# Tuning a minibinder against a truncated hemoglobin

The starting design is a 67-residue minibinder that rests two helices against a group 1 truncated hemoglobin from Archangium. All structures and outcomes here are model predictions, and none comes from an experiment.

Target: MHATQSLYEQLGGEEMVTKTVNIFYKKVLADPRLRPFFENMDMNRLESMQRAFLSTAFGGPGAYSGRDMRRAHTRLVALGMSDIHFDAVLGHLDGTLEELAVGKPLRDWAQALTESLRKDILGR

Starting design: SMSIADRKRQKLLEKLAIALKYLRKQLAASKGSPKAKRTRENIAQLAKLMKAGGIAYKEVEDEAKKL

Predicted complex (target, then binder):
């Protein structure tokens, strides 16, 4: 019952998460503001973090709690991750979904869900 | 003039309004079908995000009417 209610379902479920990760990852590593946080990270760990982030942002299965999101980003915050970087991530997510032909209403819904994660990700 | 915090709040309000307008159109199109229940639940999710962001549901409704 709950699995059919989310933005995740309307976007295309796990197949769309995989497509989003593949494009989103490249945008993040191409951004000089974000690259230093991730370029030396183990790639399996980076992929896992991105899937958890996207699943949580879309309301999918395996979503992280706010406490789990905070814990997963503690090292990055200690290294200087801040609102500027979160805003860059929001922009790259929107651009990724636009590349995947997701319409603006669904992208804005995703933006609102992702915005709700800011405080926990940045440790506030 | 608006503060930085006020501008960020306004951007979130506008995104919520676009999402609410979309979901309301979806609800109207699905009246009397099982999809209507799922759409109402998605609107309830959006309302929880509004509450978490300190934005009243009526503010979002009023903004959506401008679209």
């Amino acid at each position: 019952m709950h699995a059919t209610q989310s933005l995740y379902e309307q976007l295309g479920g796990e197949e769309m998460v995989t497509k989003t990760v593949n494009i989103f990852y490249k945008k993040v590593l191409a951004d000089p503001r974000l690259r230093p946080f991730f370029e030396n990270m183990d790639m399996n760990r980076l992929e896992s973090m991105q899937r958890a982030f996207l699943s949580t942002a879309f309301g999918g299965p395996g979503a992280y709690s706010g406490r789990d999101m905070r814990r997963a980003h503690t090292r990055l915050v200690a290294l200087g991750m801040s609102d500027i970087h979160f805003d860059a991530v929001l922009g790259h997510l929107d651009g990724t979904l636009e590349e995947l032909a997701v319409g603006k209403p669904l992208r804005d819904w995703a933006q609102a869900l992702t915005e709700s994660l800011r405080k926990d990700i940045l440790g506030r | 003039s608006m503060s930085i915090a006020d501008r960020k709040r306004q951007k979130l309000l506008e995104k919520l309004a676009i999402a609410l307008k979309y979901l309301r159109k979806q609800l109207a199109a699905s009246k009397g079908s099982p999809k209507a229940k799922r759409t109402r639940e998605n609107i309830a999710q959006l309302a929880k995000l509004m509450k978490a962001g300190g934005i009243a549901y009526k503010e979002v409704e009023d903004e959506a009417k401008k679209l």

The binder's first helix follows a helix of the target. Binder residues L12 and L16 lie against target A112, K15 forms a salt bridge with target D108, and I18 touches target P105 and D108. Further along, binder A19 and L23 meet target W109, while Y22 and Q26 hydrogen-bond to target Q10.

From the binder's second helix, N42 and Q45 also reach target W109, L49 covers target A112 and L113, and R38 touches T4 in the target's N-terminal loop.

Each round is compared with the reference, meaning the best design so far.

## Round 1: L23S

L23S, on the first helix, is predicted to be very damaging. Leucine lies against target W109, and with serine the model cannot place the binder reliably. A small hydroxyl side chain probably cannot replace leucine's nonpolar contact with the tryptophan ring. The starting design remains the reference.

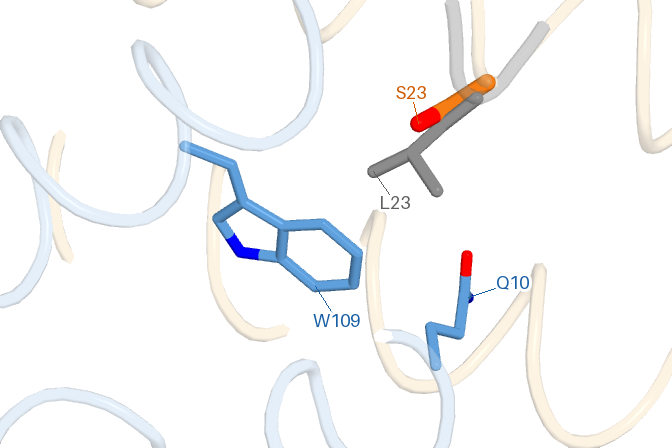
L23S overlaid on the earlier pose, with the old side chain in gray, the new one in orange, and target Q10 and W109 in blue. Only one of the repeated predictions is pictured each time, with dashes for its possible hydrogen bonds; some don't hold up in repeat predictions, and the text doesn't count them.

## Round 2: I18S

With I18S, on the same helix, the design is predicted to bind much more tightly. Isoleucine touches target P105 and D108, whereas serine lets go of the proline and hydrogen-bonds to the aspartate. Binder L49 also picks up target S116. A hydroxyl is plausibly a better neighbor for a carboxylate than a hydrocarbon is. This variant becomes the reference.

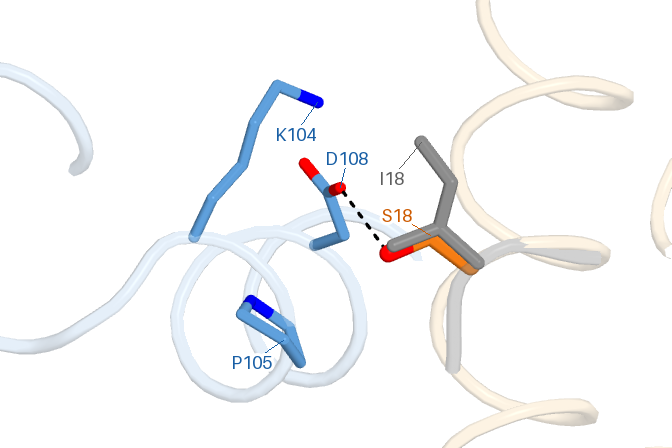
I18S beside target K104, P105 and D108.

## Round 3: K35Y

The second-helix mutation K35Y gives a design predicted to bind far worse, and it is dropped. Lysine only grazes target Q5, yet the tyrosine variant has no dependable placement. A rigid ring may be hard to fit here, but so light a contact does not explain so large a loss.

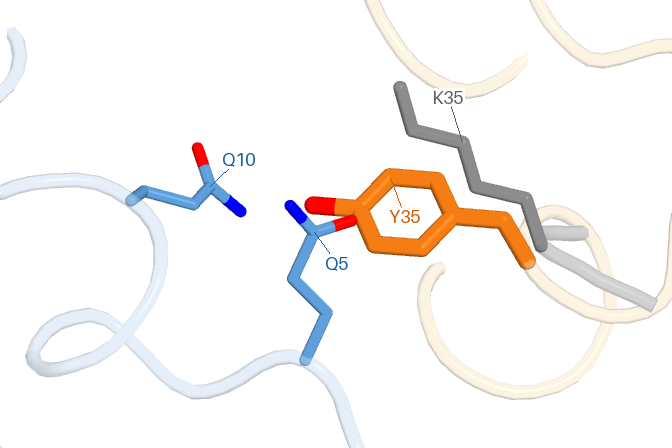
K35Y overlaid on the earlier pose, near target Q5 and Q10.

## Round 4: L49I

L49I, on the second helix, is predicted to be advantageous. Leucine contacts target A112, L113 and S116, and isoleucine keeps L113 and S116. The contacts alone do not explain the gain, though branching closer to the backbone may fit this surface better. I49 joins S18 in the reference.

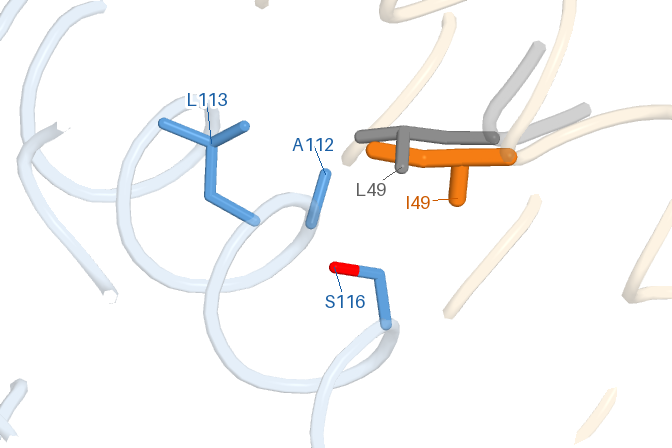
L49I against target A112, L113 and S116.

## Round 5: K35T

K35T is predicted to be tolerated, with essentially no change. In the current reference the lysine rests on target Q5, while threonine rests on neighboring T4. This suggests that the positive charge is dispensable, and that tyrosine's trouble lies in its size or shape. The reference keeps K35.

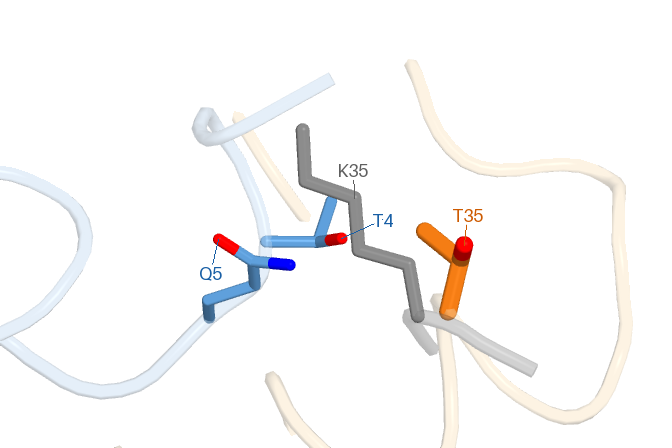
K35T next to target T4 and Q5.

## Round 6: Y22A

The Y22A variant is predicted to bind much more weakly. This first-helix tyrosine hydrogen-bonds to target Q10 and lies across P105, L106 and W109. Alanine merely brushes P105, and binder L16 loses its contact with target A112. Tyrosine appears to tie a polar site to a nonpolar patch, which a methyl group cannot do, and Y22 stays.

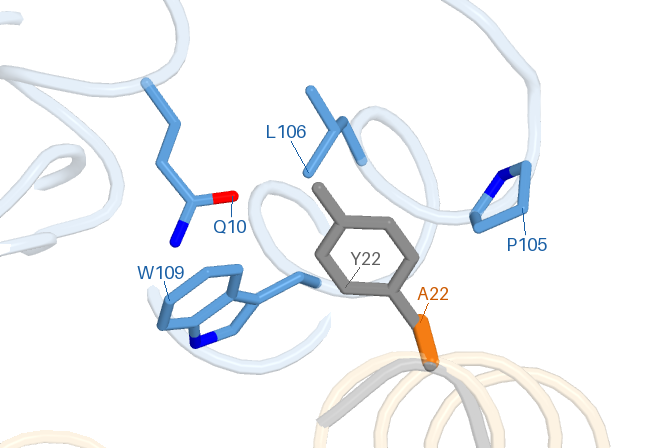
Y22A with target Q10, P105, L106 and W109.

## Round 7: K15A

K15A, also on the first helix, is predicted to be severely damaging and is discarded. Lysine runs along target D108 and Q111 and forms a salt bridge with the aspartate, although it also sits near the like-charged target K104. With alanine, no convincing complex emerges. The lysine's reach and charge seem to outweigh any repulsion.

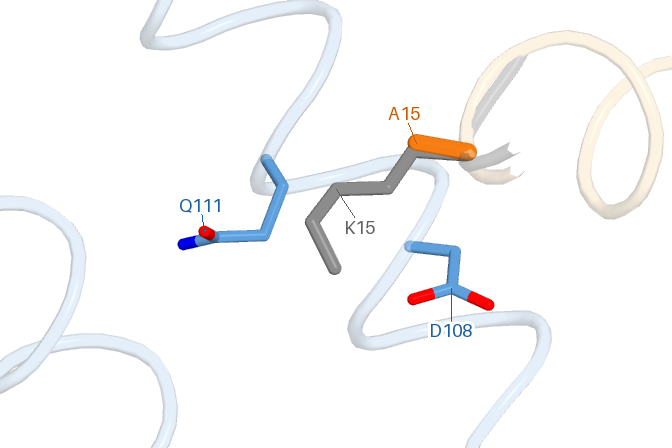
K15A overlaid on the earlier pose, beside target D108 and Q111.

## Round 8: L23E

A design carrying L23E is predicted to bind far worse. Once again, replacing the leucine that meets target W109 leaves the binder's position uncertain. Glutamate is longer than serine and fares badly too, so the shared problem is probably polarity where a nonpolar surface is needed. L23 is retained.

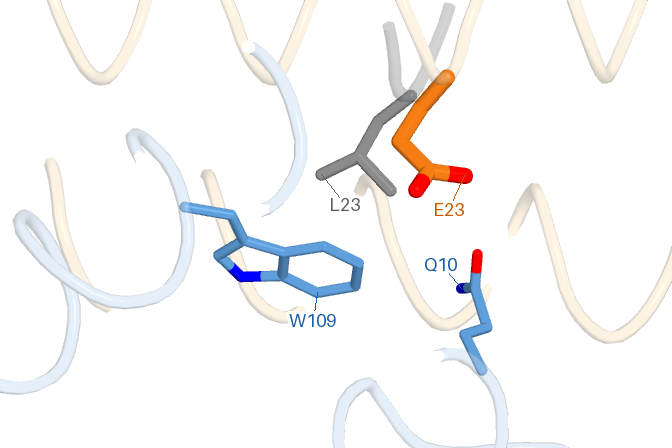
L23E near target Q10 and W109.

## Round 9: A19L

A19L, on the first helix, is predicted to be highly damaging. Alanine's methyl group sits directly against target W109, and the model finds no reliable arrangement for the leucine variant. Both side chains are nonpolar, so crowding is the likely cause. The reference is unchanged.

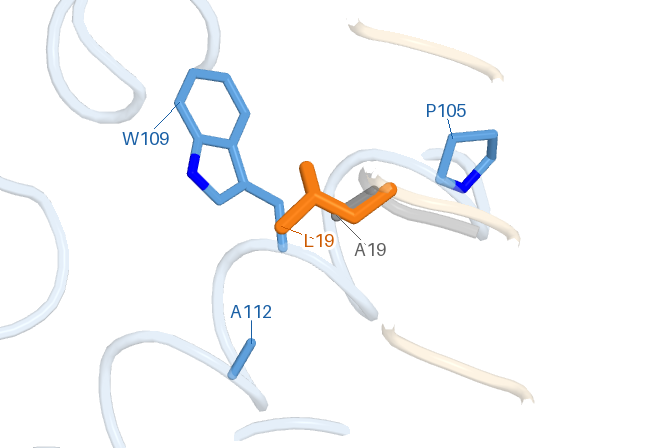
A19L overlaid on the earlier pose, with target P105, W109 and A112.

## Round 10: A19I

With A19I, the design is likewise predicted to bind much more weakly. Alanine's contact with target W109 again gives way to an uncertain complex. Two differently branched side chains suffer the same fate, which suggests there is little room between the helices here. A19 stays.

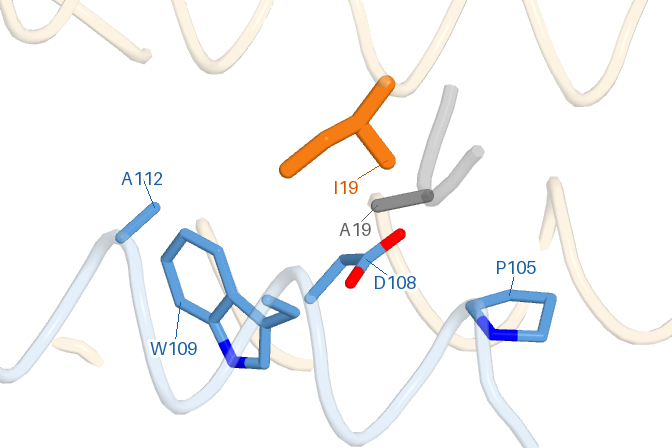
A19I among target P105, D108, W109 and A112.

## Round 11: L46Y

On the second helix, L46Y is predicted to be very damaging and is set aside. Leucine only skims target W109 and A112, but with tyrosine the binder has no well-defined seat. A light contact need not mean spare room, and the larger ring may obstruct the packing around W109.

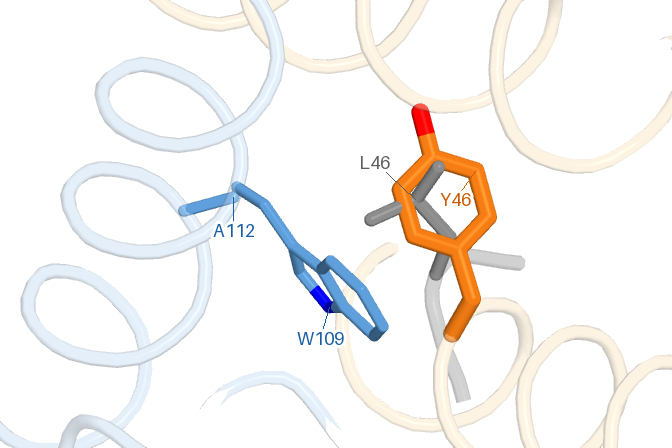
L46Y beside target W109 and A112.

## Round 12: I49H

The I49H variant is predicted to bind much worse. Histidine touches target L113 and S116 just as isoleucine does, so a change of partners cannot account for it. A flat, polar imidazole is presumably a poorer match for the target leucine than an aliphatic side chain. The reference keeps I49.

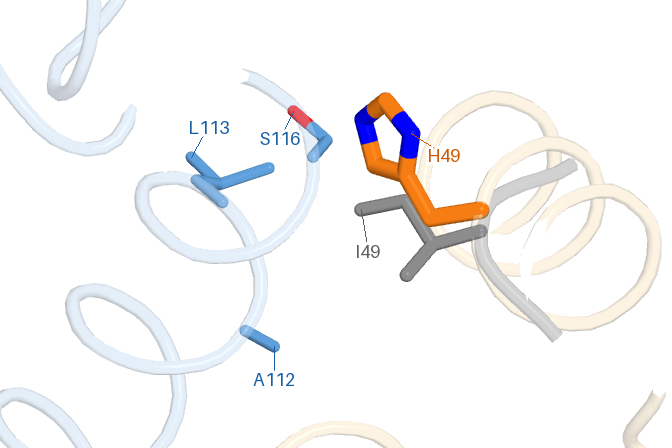
I49H against target A112, L113 and S116.

## Round 13: N42I

N42I, on the second helix, is predicted to be strongly damaging. Asparagine hydrogen-bonds to the backbone of target Q5 while touching W109. Isoleucine keeps only the tryptophan contact, and binder K15 loses both its salt bridge to target D108 and its proximity to K104. The amide probably helps position the binder against the N-terminal loop, and N42 is kept.

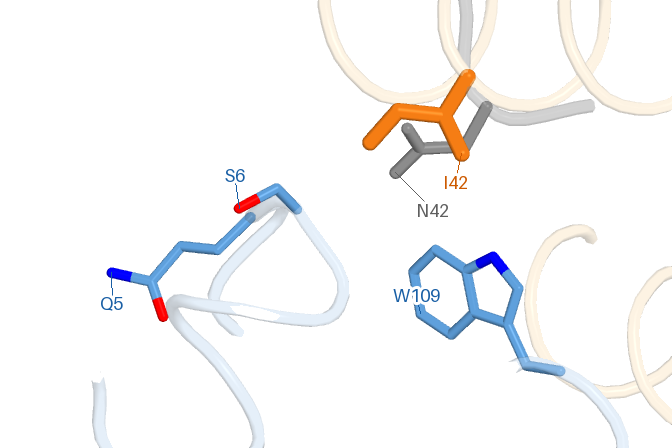
N42I with target Q5, S6 and W109.

## Round 14: R38S

With R38S, one turn earlier on that helix, the design is predicted to bind more tightly. In the reference, arginine leans on target H2, whereas serine hydrogen-bonds to the backbone of Q5. Elsewhere, binder K15 is no longer close to target K104, and binder Y22 loses contact with target W109. The backbone bond may hold the loop better than the flexible arginine does. S38 is carried forward with S18 and I49.

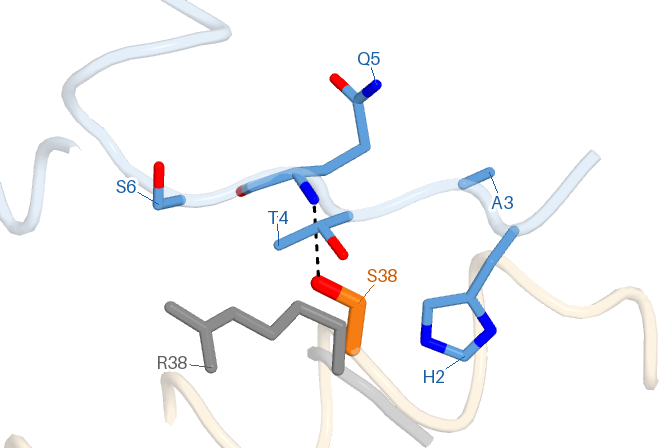
R38S along target H2, A3, T4, Q5 and S6.

## Round 15: L46F

L46F is predicted to be very damaging. Phenylalanine makes fuller contact with target W109 than leucine does, and binder Y22 now touches target L7. However, binder Y22 and Q26 lose their hydrogen bonds to target Q10, and binder N42 loses its bond to the target Q5 backbone. As with tyrosine, an aromatic ring here seems to push the interface out of alignment. L46 remains.

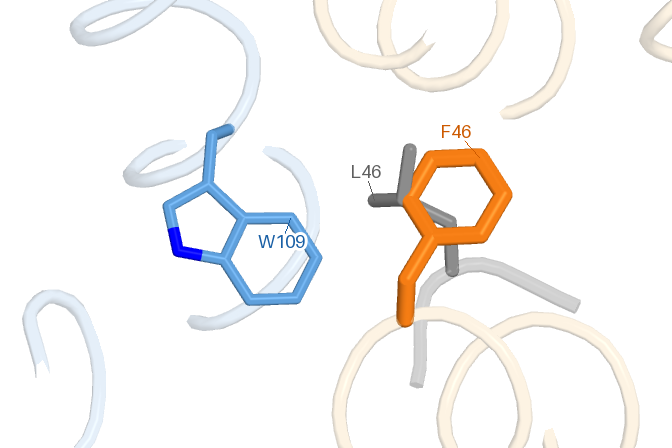
L46F next to target W109.

## Round 16: Q26H, Q45I and I49M

Together, Q26H, Q45I and I49M yield a design predicted to bind far more weakly, and none is kept. In the reference, first-helix Q26 hydrogen-bonds to target Q10, second-helix Q45 touches target L113, and I49 touches target L113 and S116. The variant cannot be placed with confidence. A lost hydrogen bond or altered packing could be responsible, but no single mutation can be blamed.

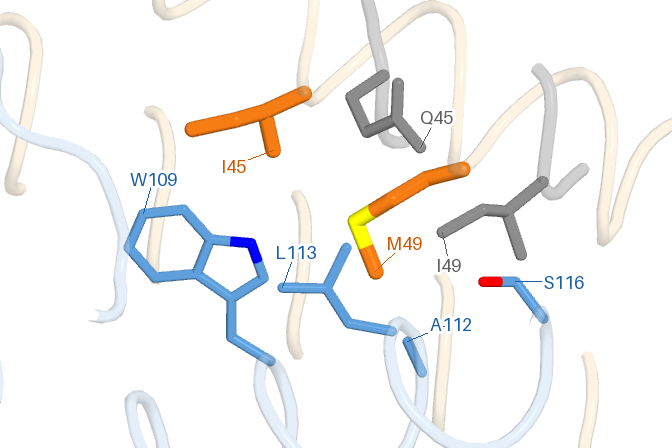
I49M and Q45I overlaid on the earlier pose, with target W109, A112, L113 and S116.

## Round 17: K8N, S18V and A19L

The first-helix combination of K8N, S18V and A19L is predicted to be severely damaging, and the reference stands. Binder K8 forms a salt bridge with target D87 while lying near the like-charged R118. Binder S18 bonds to target D108, and A19 meets target W109. The variant has no trustworthy bound position. A19L is very damaging alone in round 9 and may suffice here, so the effects of the other two remain unclear.

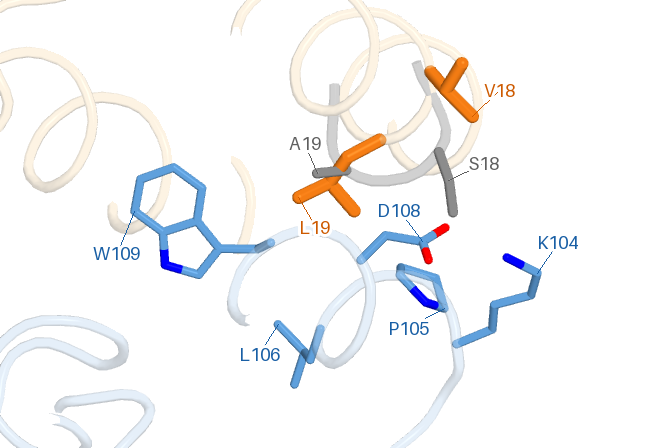
A19L and S18V with target K104, P105, L106, D108 and W109.

## Round 18: S38E, G53K and A56S

With S38E, G53K and A56S, the design is predicted to bind better, and it becomes the reference. Glutamate keeps serine's hydrogen bond to the target Q5 backbone, adds bonds to the backbone and side chain of T4, and rests against A3 and Q5.

Later in the second helix, glycine 53 has no consistent contact, whereas lysine forms a salt bridge with target E115, albeit near the like-charged R118. Binder position 56, in a loop, has no stable target contact before or after. Binder Y22 also regains target W109. The loop bonds and the salt bridge are both plausible contributors, but their effects cannot be separated.

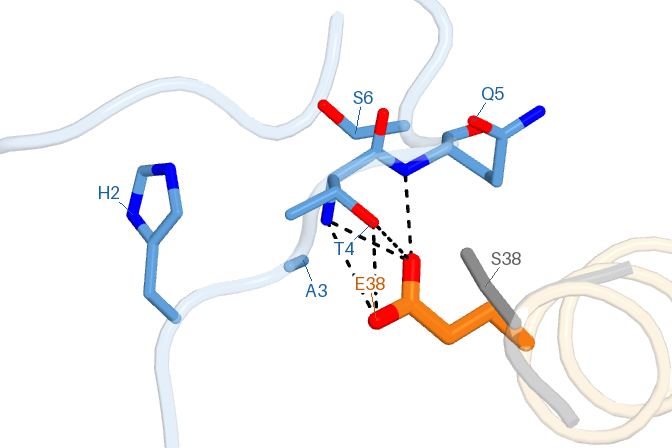
S38E along target H2, A3, T4, Q5 and S6.

## The final design

The best design in the series comes from round 18. Relative to the start it carries I18S, R38E, L49I, G53K and A56S, and it is predicted to bind much more tightly, with a confidently modelled interface.

Final design: SMSIADRKRQKLLEKLASALKYLRKQLAASKGSPKAKETRENIAQLAKIMKAKGISYKEVEDEAKKL

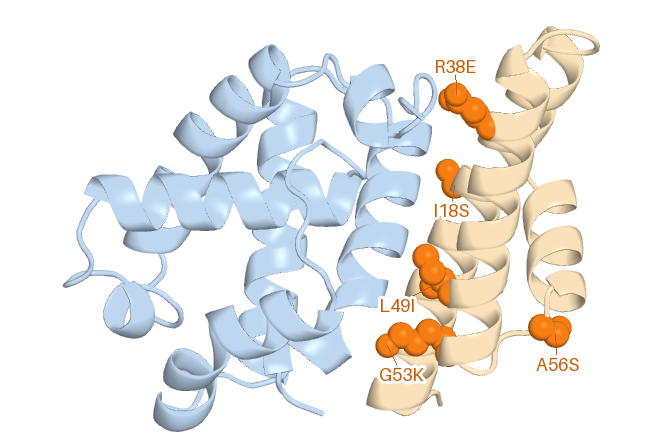
The final complex, with the target in pale blue, the binder in pale orange, and side chains that differ from the start as orange spheres.

## What this target wants from a binder

The predictions favor a close nonpolar fit around target W109, with a small alanine at binder position 19, tyrosine at 22, and leucines at 23 and 46. Against target L113, they prefer isoleucine at binder position 49 to leucine, and strongly to histidine.

Around that core, they favor matched polar groups. Binder K15 and S18 face target D108, Y22 and Q26 bond to target Q10, and N42 bonds to the backbone of the target's N-terminal loop. Binder position 38 does well with a side chain that also bonds to that loop, whether serine or glutamate, although glutamate is supported only in combination with K53 and S56.

The changes they disfavor in the binder are extra bulk at 19, polar residues at 23, aromatic rings at 35 or 46, alanine at 15 or 22, and a nonpolar replacement for the amide at 42. Closer packing on target W109 appears to be a poor trade when it costs the surrounding hydrogen bonds.